The starting design is a nanobody (VHH) that sits against a mostly helical patch of a BON domain-containing protein from Enterobacteriaceae.

Target: HADRHDSNEPVTDTWITTKVKADLLASSNVPGTEIKVETVNGVVSLSGTVASQAEKDKAVTTAKGIKGVTRVDAAALKVSAAAKR

Starting nanobody: QVQLQESGGGLVQAGGSLRLSCAASGNGIIILKMGWYRQAPGKERELVASITITGITNYADSVKGRFTISRDNAKNTVYLQMNSLKPEDTAVYYCAAAAMRLDSSGRLVGPPSYYWGQGTQVTVSS

Structure prediction before any mutation:
């Protein structure tokens, strides 16, 4: 797990997280997001649950588009509604 | 906790203009998205326009080209410029916001919380 205290640019990381969250909310309705977003030195980690692989792919693409993001780690972002076969 | 203060509603003749404002206040928060919804008597509340802290906007089809949403992030204030008003724009307009809290280290915590204003009446006479 990431250690936020070791970031070299914690203010920048917080703004990256803010922008990723805001952009994810731009297409979503109330109530909120199932996606937790954390950023350390420009590496964005996505975790939580989404309803489909398409939603997961969009979340990754959205995060990659934010200025300052060097990498997106979505290994902990689960797709719950795709539980078949 | 976030408080939303709406202003700018009123009575205007068709073809006229109004500008709505909504100021969000609260300590230790970041407002990710603000917007306006409206509800006419006997109808469901519907989105009019929204804008994120990054400037992404969304408009209902019925207001595109006539209404413009904008935002002052430093004041946590959203504006709705309503031009070419029609009688069918008559409704109570509600400000809404999605916000997250900052902890003592300046990091965002928890899921977003959602807030509504009390509403301001807009009446467009023919």
């Amino acid at each position: 797990h990431a250690d936020r205290h070791d970031s070299n640019e914690p203010v920048t990381d917080t703004w990256i997280t803010t922008k990723v969250k805001a952009d994810l909310l731009a297409s979503s309705n109330v109530p909120g997001t199932e996606i937790k977003v954390e950023t350390v030195n420009g590496v964005v980690s996505l975790s939580g649950t989404v309803a489909s692989q398409a939603e997961k792919d969009k979340a990754v693409t959205t995060a990659k588009g934010i200025k300052g993001v060097t990498r997106v780690d979505a290994a902990a972002l689960k797709v719950s509604a795709a539980a078949k076969r | 906790q976030v408080q939303l203060q709406e202003s700018g509603g009123g009575l205007v003749q068709a073809g006229g203009s109004l500008r709505l404002s909504c100021a969000a206040s609260g300590n230790g928060i970041i407002i990710l998205k603000m917007g306006w919804y409206r509800q006419a008597p006997g109808k469901e509340r519907e989105l009019v326009a929204s804008i994120t802290i990054t400037g992404i906007t969304n408009y209902a089809d019925s207001v595109k080209g006539r209404f413009t949403i904008s935002r002052d992030n430093a004041k946590n204030t959203v504006y709705l410029q309503m031009n070419s008003l029609k009688p069918e724009d008559t409704a109570v307009y509600y400000c809404a916001a999605a916000a997250m809290r900052l902890d003592s280290s300046g990091r965002l915590v928890g899921p977003p919380s959602y807030y509504w204003g009390q509403g301001t009446q807009v009446t467009v006479s023919s």

Numbering is sequential along each chain, not by an antibody scheme, and residues belong to the nanobody unless labelled as the target's. In CDR1, L32 rests on target T18, K21, A22 and L25. CDR2 reaches from target W15 to A26, with T54 hydrogen bonding to target D23. In CDR3, M100 meets target K21, L108 covers target T17 and T18, and the G106 backbone hydrogen bonds to target T14.

All structures and binding effects here are computed predictions, untested by experiment. Each trial modifies the parent, the best design so far.

## Trial 1

With M100->R, L102->R and L108->F, the modelled interface deteriorates sharply. The original side chains touch target K21, T14, T17 and T18, but the variant cannot be placed reliably. Added positive charge near target K21 and a bulkier ring are both plausible causes.

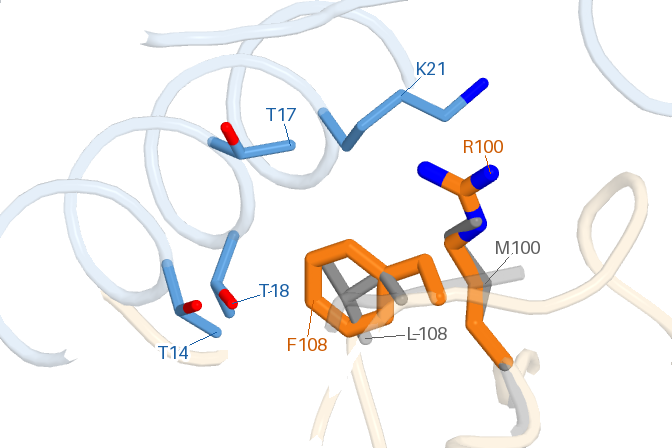
L108->F and M100->R overlaid on the parent's pose, with old side chains gray, new ones orange and target T14, T17, T18 and K21 blue. Dashes in these pictures mark polar contacts in a single prediction; the text follows the consensus of the predictions, so the two can differ.

## Trial 2

T52->V improves the modelled interface and is carried forward. Valine touches target A22 and A26 as threonine does, but has a methyl in place of the hydroxyl, which probably suits these nonpolar alanines. Nearby, T54 gains packing against target D23, while I53 eases off target W15.

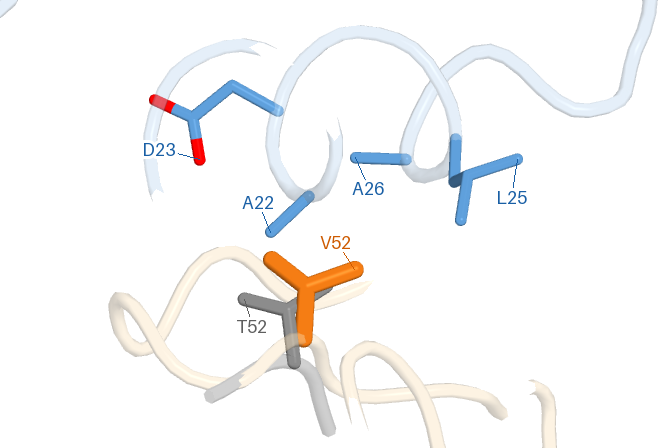
T52->V beside target A22, D23, L25 and A26.

## Trial 3

Pairing I53->L with L108->I makes the modelled interface deteriorate badly. Position 53 stays marginal, while 108 trades target T18 for T14. L32 also loses target T18, and new contacts elsewhere do not compensate. Isoleucine's branching may fit poorly at 108, though the change is not isolated.

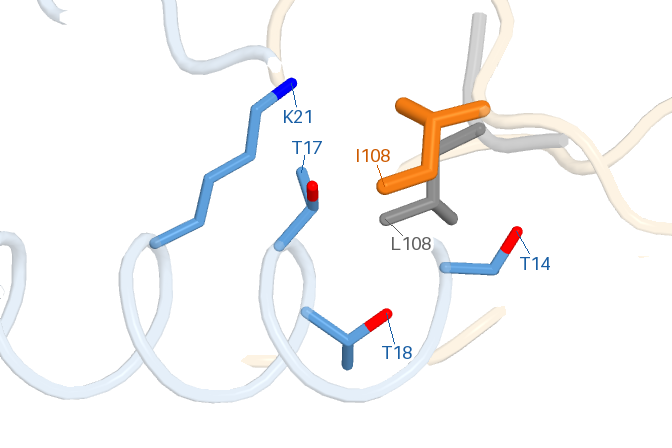
L108->I with target T14, T17, T18 and K21.

## Trial 4

The modelled interface deteriorates greatly with L32->A and I56->L. Alanine keeps target A22 but cannot reach target T18, K21 or L25, and L56 keeps target D23 while losing target A26. Reduced nonpolar coverage is the likely cost.

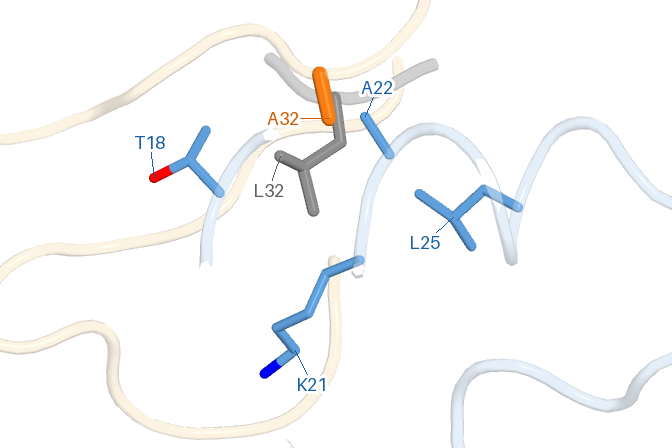
L32->A facing target T18, K21, A22 and L25.

## Trial 5

S105->Q leaves the modelled interface essentially unchanged, so the parent stays. Serine has no stable partner and glutamine only grazes target R4, suggesting a peripheral position. L32 loses target T18 without evident penalty.

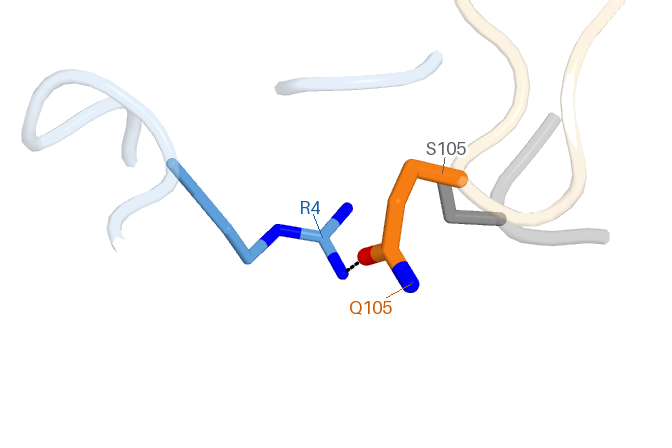
S105->Q near target R4.

## Trial 6

After T54->I and L102->Q, the modelled interface deteriorates severely. No dependable binding arrangement emerges. In the parent, T54 lies against target K19 and hydrogen bonds to target D23, whereas L102 only brushes target T14. Isoleucine lacks a hydroxyl, making position 54 the likelier, though unproven, cause.

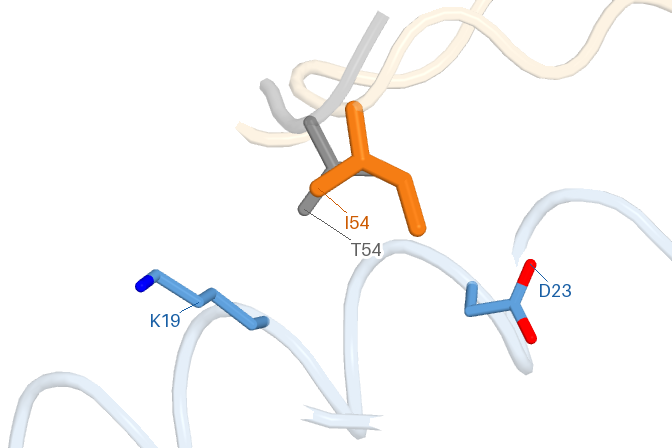
T54->I with target K19 and D23.

## Trial 7

I30->L alone makes the modelled interface deteriorate steeply. Both isomers rest on target T18, so the contacts do not explain the result. Branching close to the backbone may matter for the shape of CDR1.

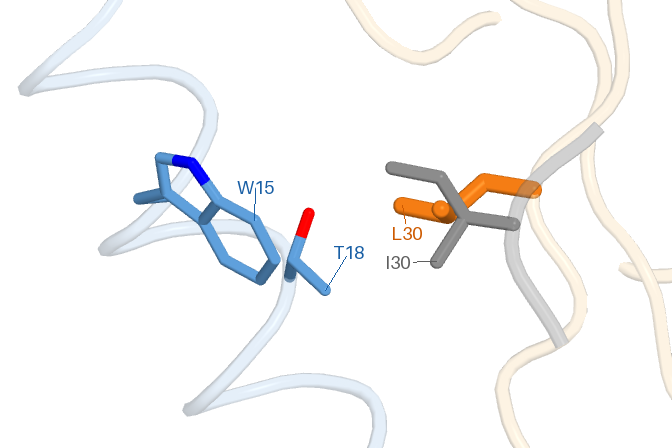
I30->L beside target W15 and T18.

## Trial 8

Under L32->I, T54->N and A98->I, the modelled interface deteriorates heavily. The variant has no trustworthy placement. The changes reshape L32's broad contact, replace the group bonding to target D23 and add bulk near target L25, and any of these could be responsible.

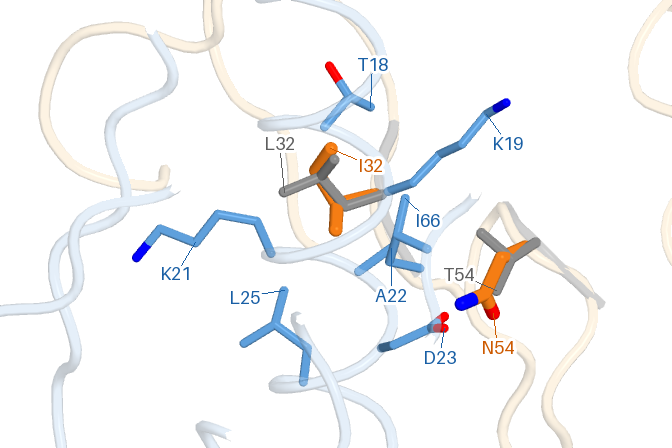
L32->I and T54->N overlaid on the parent's pose, near target T18, K19, K21, A22, D23 and L25.

## Trial 9

With M100->Q, S105->Q and G106->P, the modelled interface improves, and all three enter the parent. Q100 hydrogen bonds to target K21, where methionine only packs. P106 keeps the backbone bond to target T14, adds contact with target V11 and may stiffen the loop. I30 gains target W15, while L32 loses target T18 and A22. Q105 merely skims target V11 and is neutral alone, so the gain probably comes from one or both of the other changes.

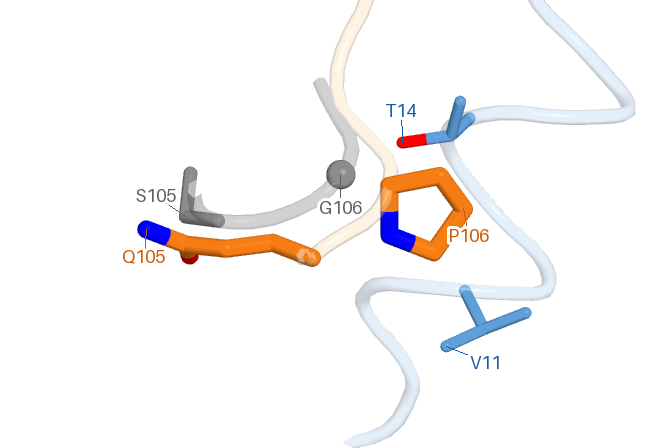
G106->P and S105->Q with target V11 and T14.

## Trial 10

The modelled interface deteriorates sharply with I30->F and I53->L. F30 retains target W15 and T18, and L53 makes only glancing contacts. N58 loses a hydrogen bond to the target A26 backbone, while K33 gains one to that of target S28. The larger ring may nudge the binder, but the contacts give no clear cause.

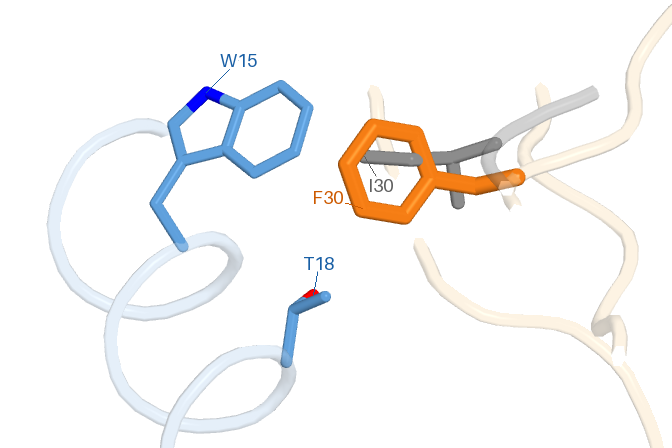
I30->F against target W15 and T18.

## Trial 11

Combining I56->T and R107->N makes the modelled interface deteriorate. T56 keeps target A26 and exchanges packing on target D23 for a hydrogen bond, while N107 bonds to target R4. These polar gains apparently fail to offset the reduced nonpolar surface and N58's lost bond to the target A26 backbone.

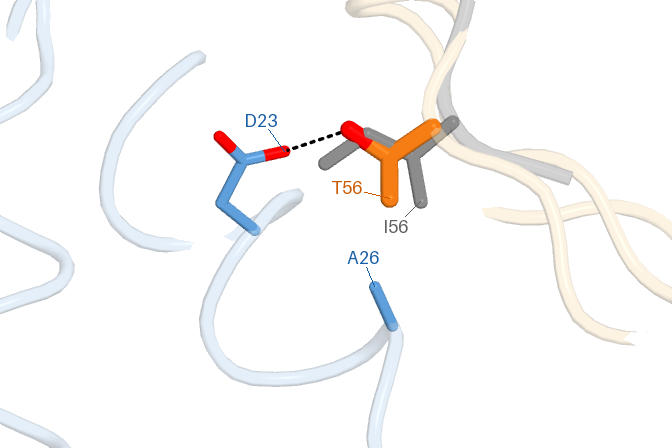
I56->T beside target D23 and A26.

## Trial 12

The modelled interface improves with I53->L and L102->I, and both are kept. Where L102 only grazes target T14 and W15, I102 settles against that tryptophan, a good partner for an aliphatic side chain. L32 regains target A22 and L108 adds target T14. L53 remains marginal, which points tentatively to position 102.

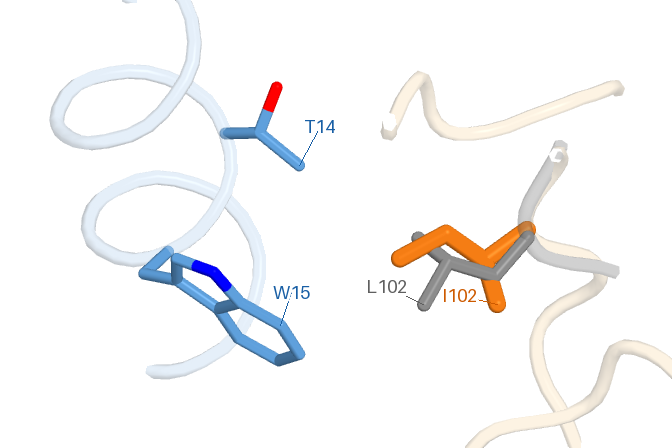
L102->I with target T14 and W15.

## Trial 13

R107->K, L108->W and G110->A make the modelled interface deteriorate greatly. L108 lies across target T14, T17 and K21, but tryptophan meets target K36 instead and the binder shifts. P106 loses target V11 and T14, a loss that A110's new backbone bond to target K21 does not offset. Tryptophan is probably too large for leucine's site.

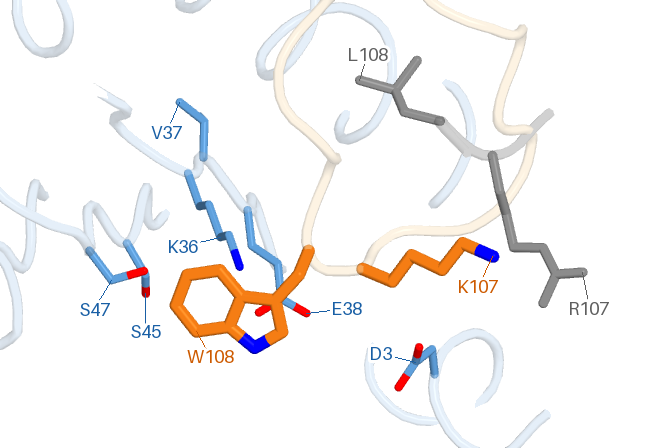
L108->W and R107->K near target D3, K36 and E38, with the parent overlaid on the new pose.

## Trial 14

Following I102->R and P106->G, the modelled interface deteriorates badly. Arginine gives up target W15 and finds no lasting partner. Glycine loses target V11 and the bond to target T14, and L108 slips from target T14 and T17 onto T18. CDR3 seems to rely on nonpolar packing at this end of the helix.

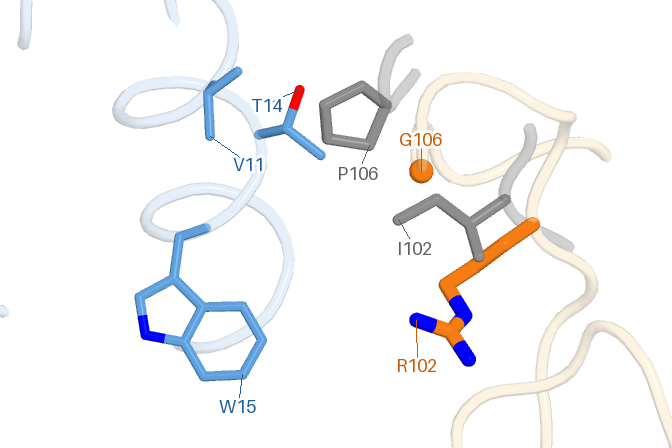
P106->G and I102->R with target V11, T14 and W15.

## Trial 15

With K33->L and V52->W, the modelled interface deteriorates severely. The binder's position becomes uncertain. Leucine cannot reproduce the lysine side chain's hydrogen bonding, which in the parent reaches the target L25 backbone, and tryptophan may crowd target A22 and A26. Either could explain the loss.

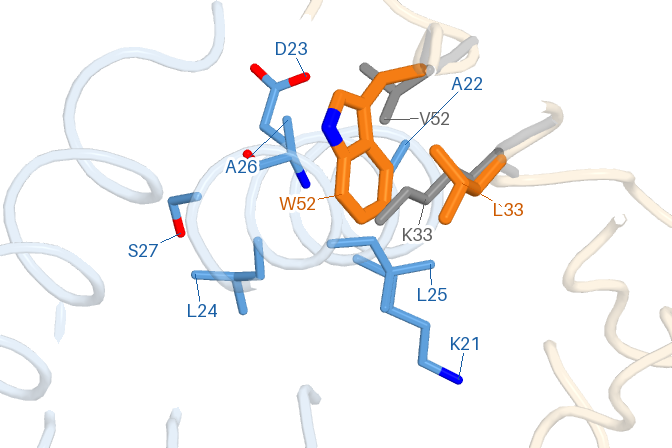
V52->W and K33->L overlaid on the parent's pose, along target K21 through S27.

## Trial 16

I30->T, Q100->E and Y114->R cause the modelled interface to deteriorate steeply. E100 forms a salt bridge with target K21, but T30 loses target W15 and scarcely reaches target T18, and R114 has no stable contact. The binder shifts, detaching P106 from target V11 and T14. The charge pair does not rescue this combination, and its own effect is unknown.

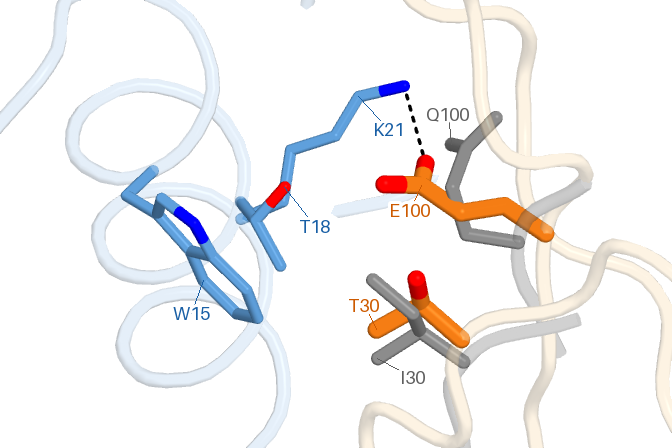
Q100->E and I30->T with target W15, T18 and K21.

## The resulting design

The best design comes from trial 12 and carries T52->V, I53->L, M100->Q, L102->I, S105->Q and G106->P. Its modelled interface is confidently placed and greatly improved over the start.

Final nanobody: QVQLQESGGGLVQAGGSLRLSCAASGNGIIILKMGWYRQAPGKERELVASIVLTGITNYADSVKGRFTISRDNAKNTVYLQMNSLKPEDTAVYYCAAAAQRIDSQPRLVGPPSYYWGQGTQVTVSS

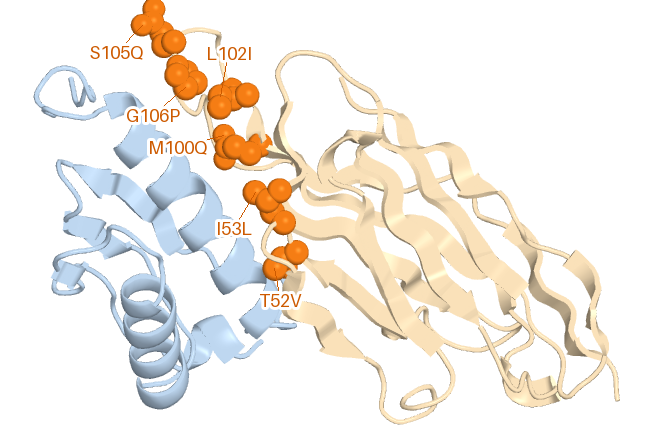
The final complex, with the target pale blue, the binder pale orange and side chains that differ from the start as orange spheres.

## What this target wants

The predictions favor closely fitted aliphatic side chains along the target's helical face. At one end, P106 covers target V11, I102 and I30 share target W15, and L108 spans target T14, T17 and K21. At the other, L32, V52 and I56 cover target A22, L25 and A26. Shape appears to matter as much as hydrophobicity, since even leucine at position 30 is costly.

Around that packing, the predictions favor specific hydrogen bonds: the T54 hydroxyl to target D23, the Q100 amide to target K21, K33 to the target L25 backbone, and the P106 backbone to target T14.

They argue against aromatics at 30, 52 or 108, shortening L32, arginine at 102, and nonpolar replacements for T54 or K33. These warnings come from combined changes, so each is provisional. An extra hydrogen bond or salt bridge is not expected to help when established packing is lost along with it.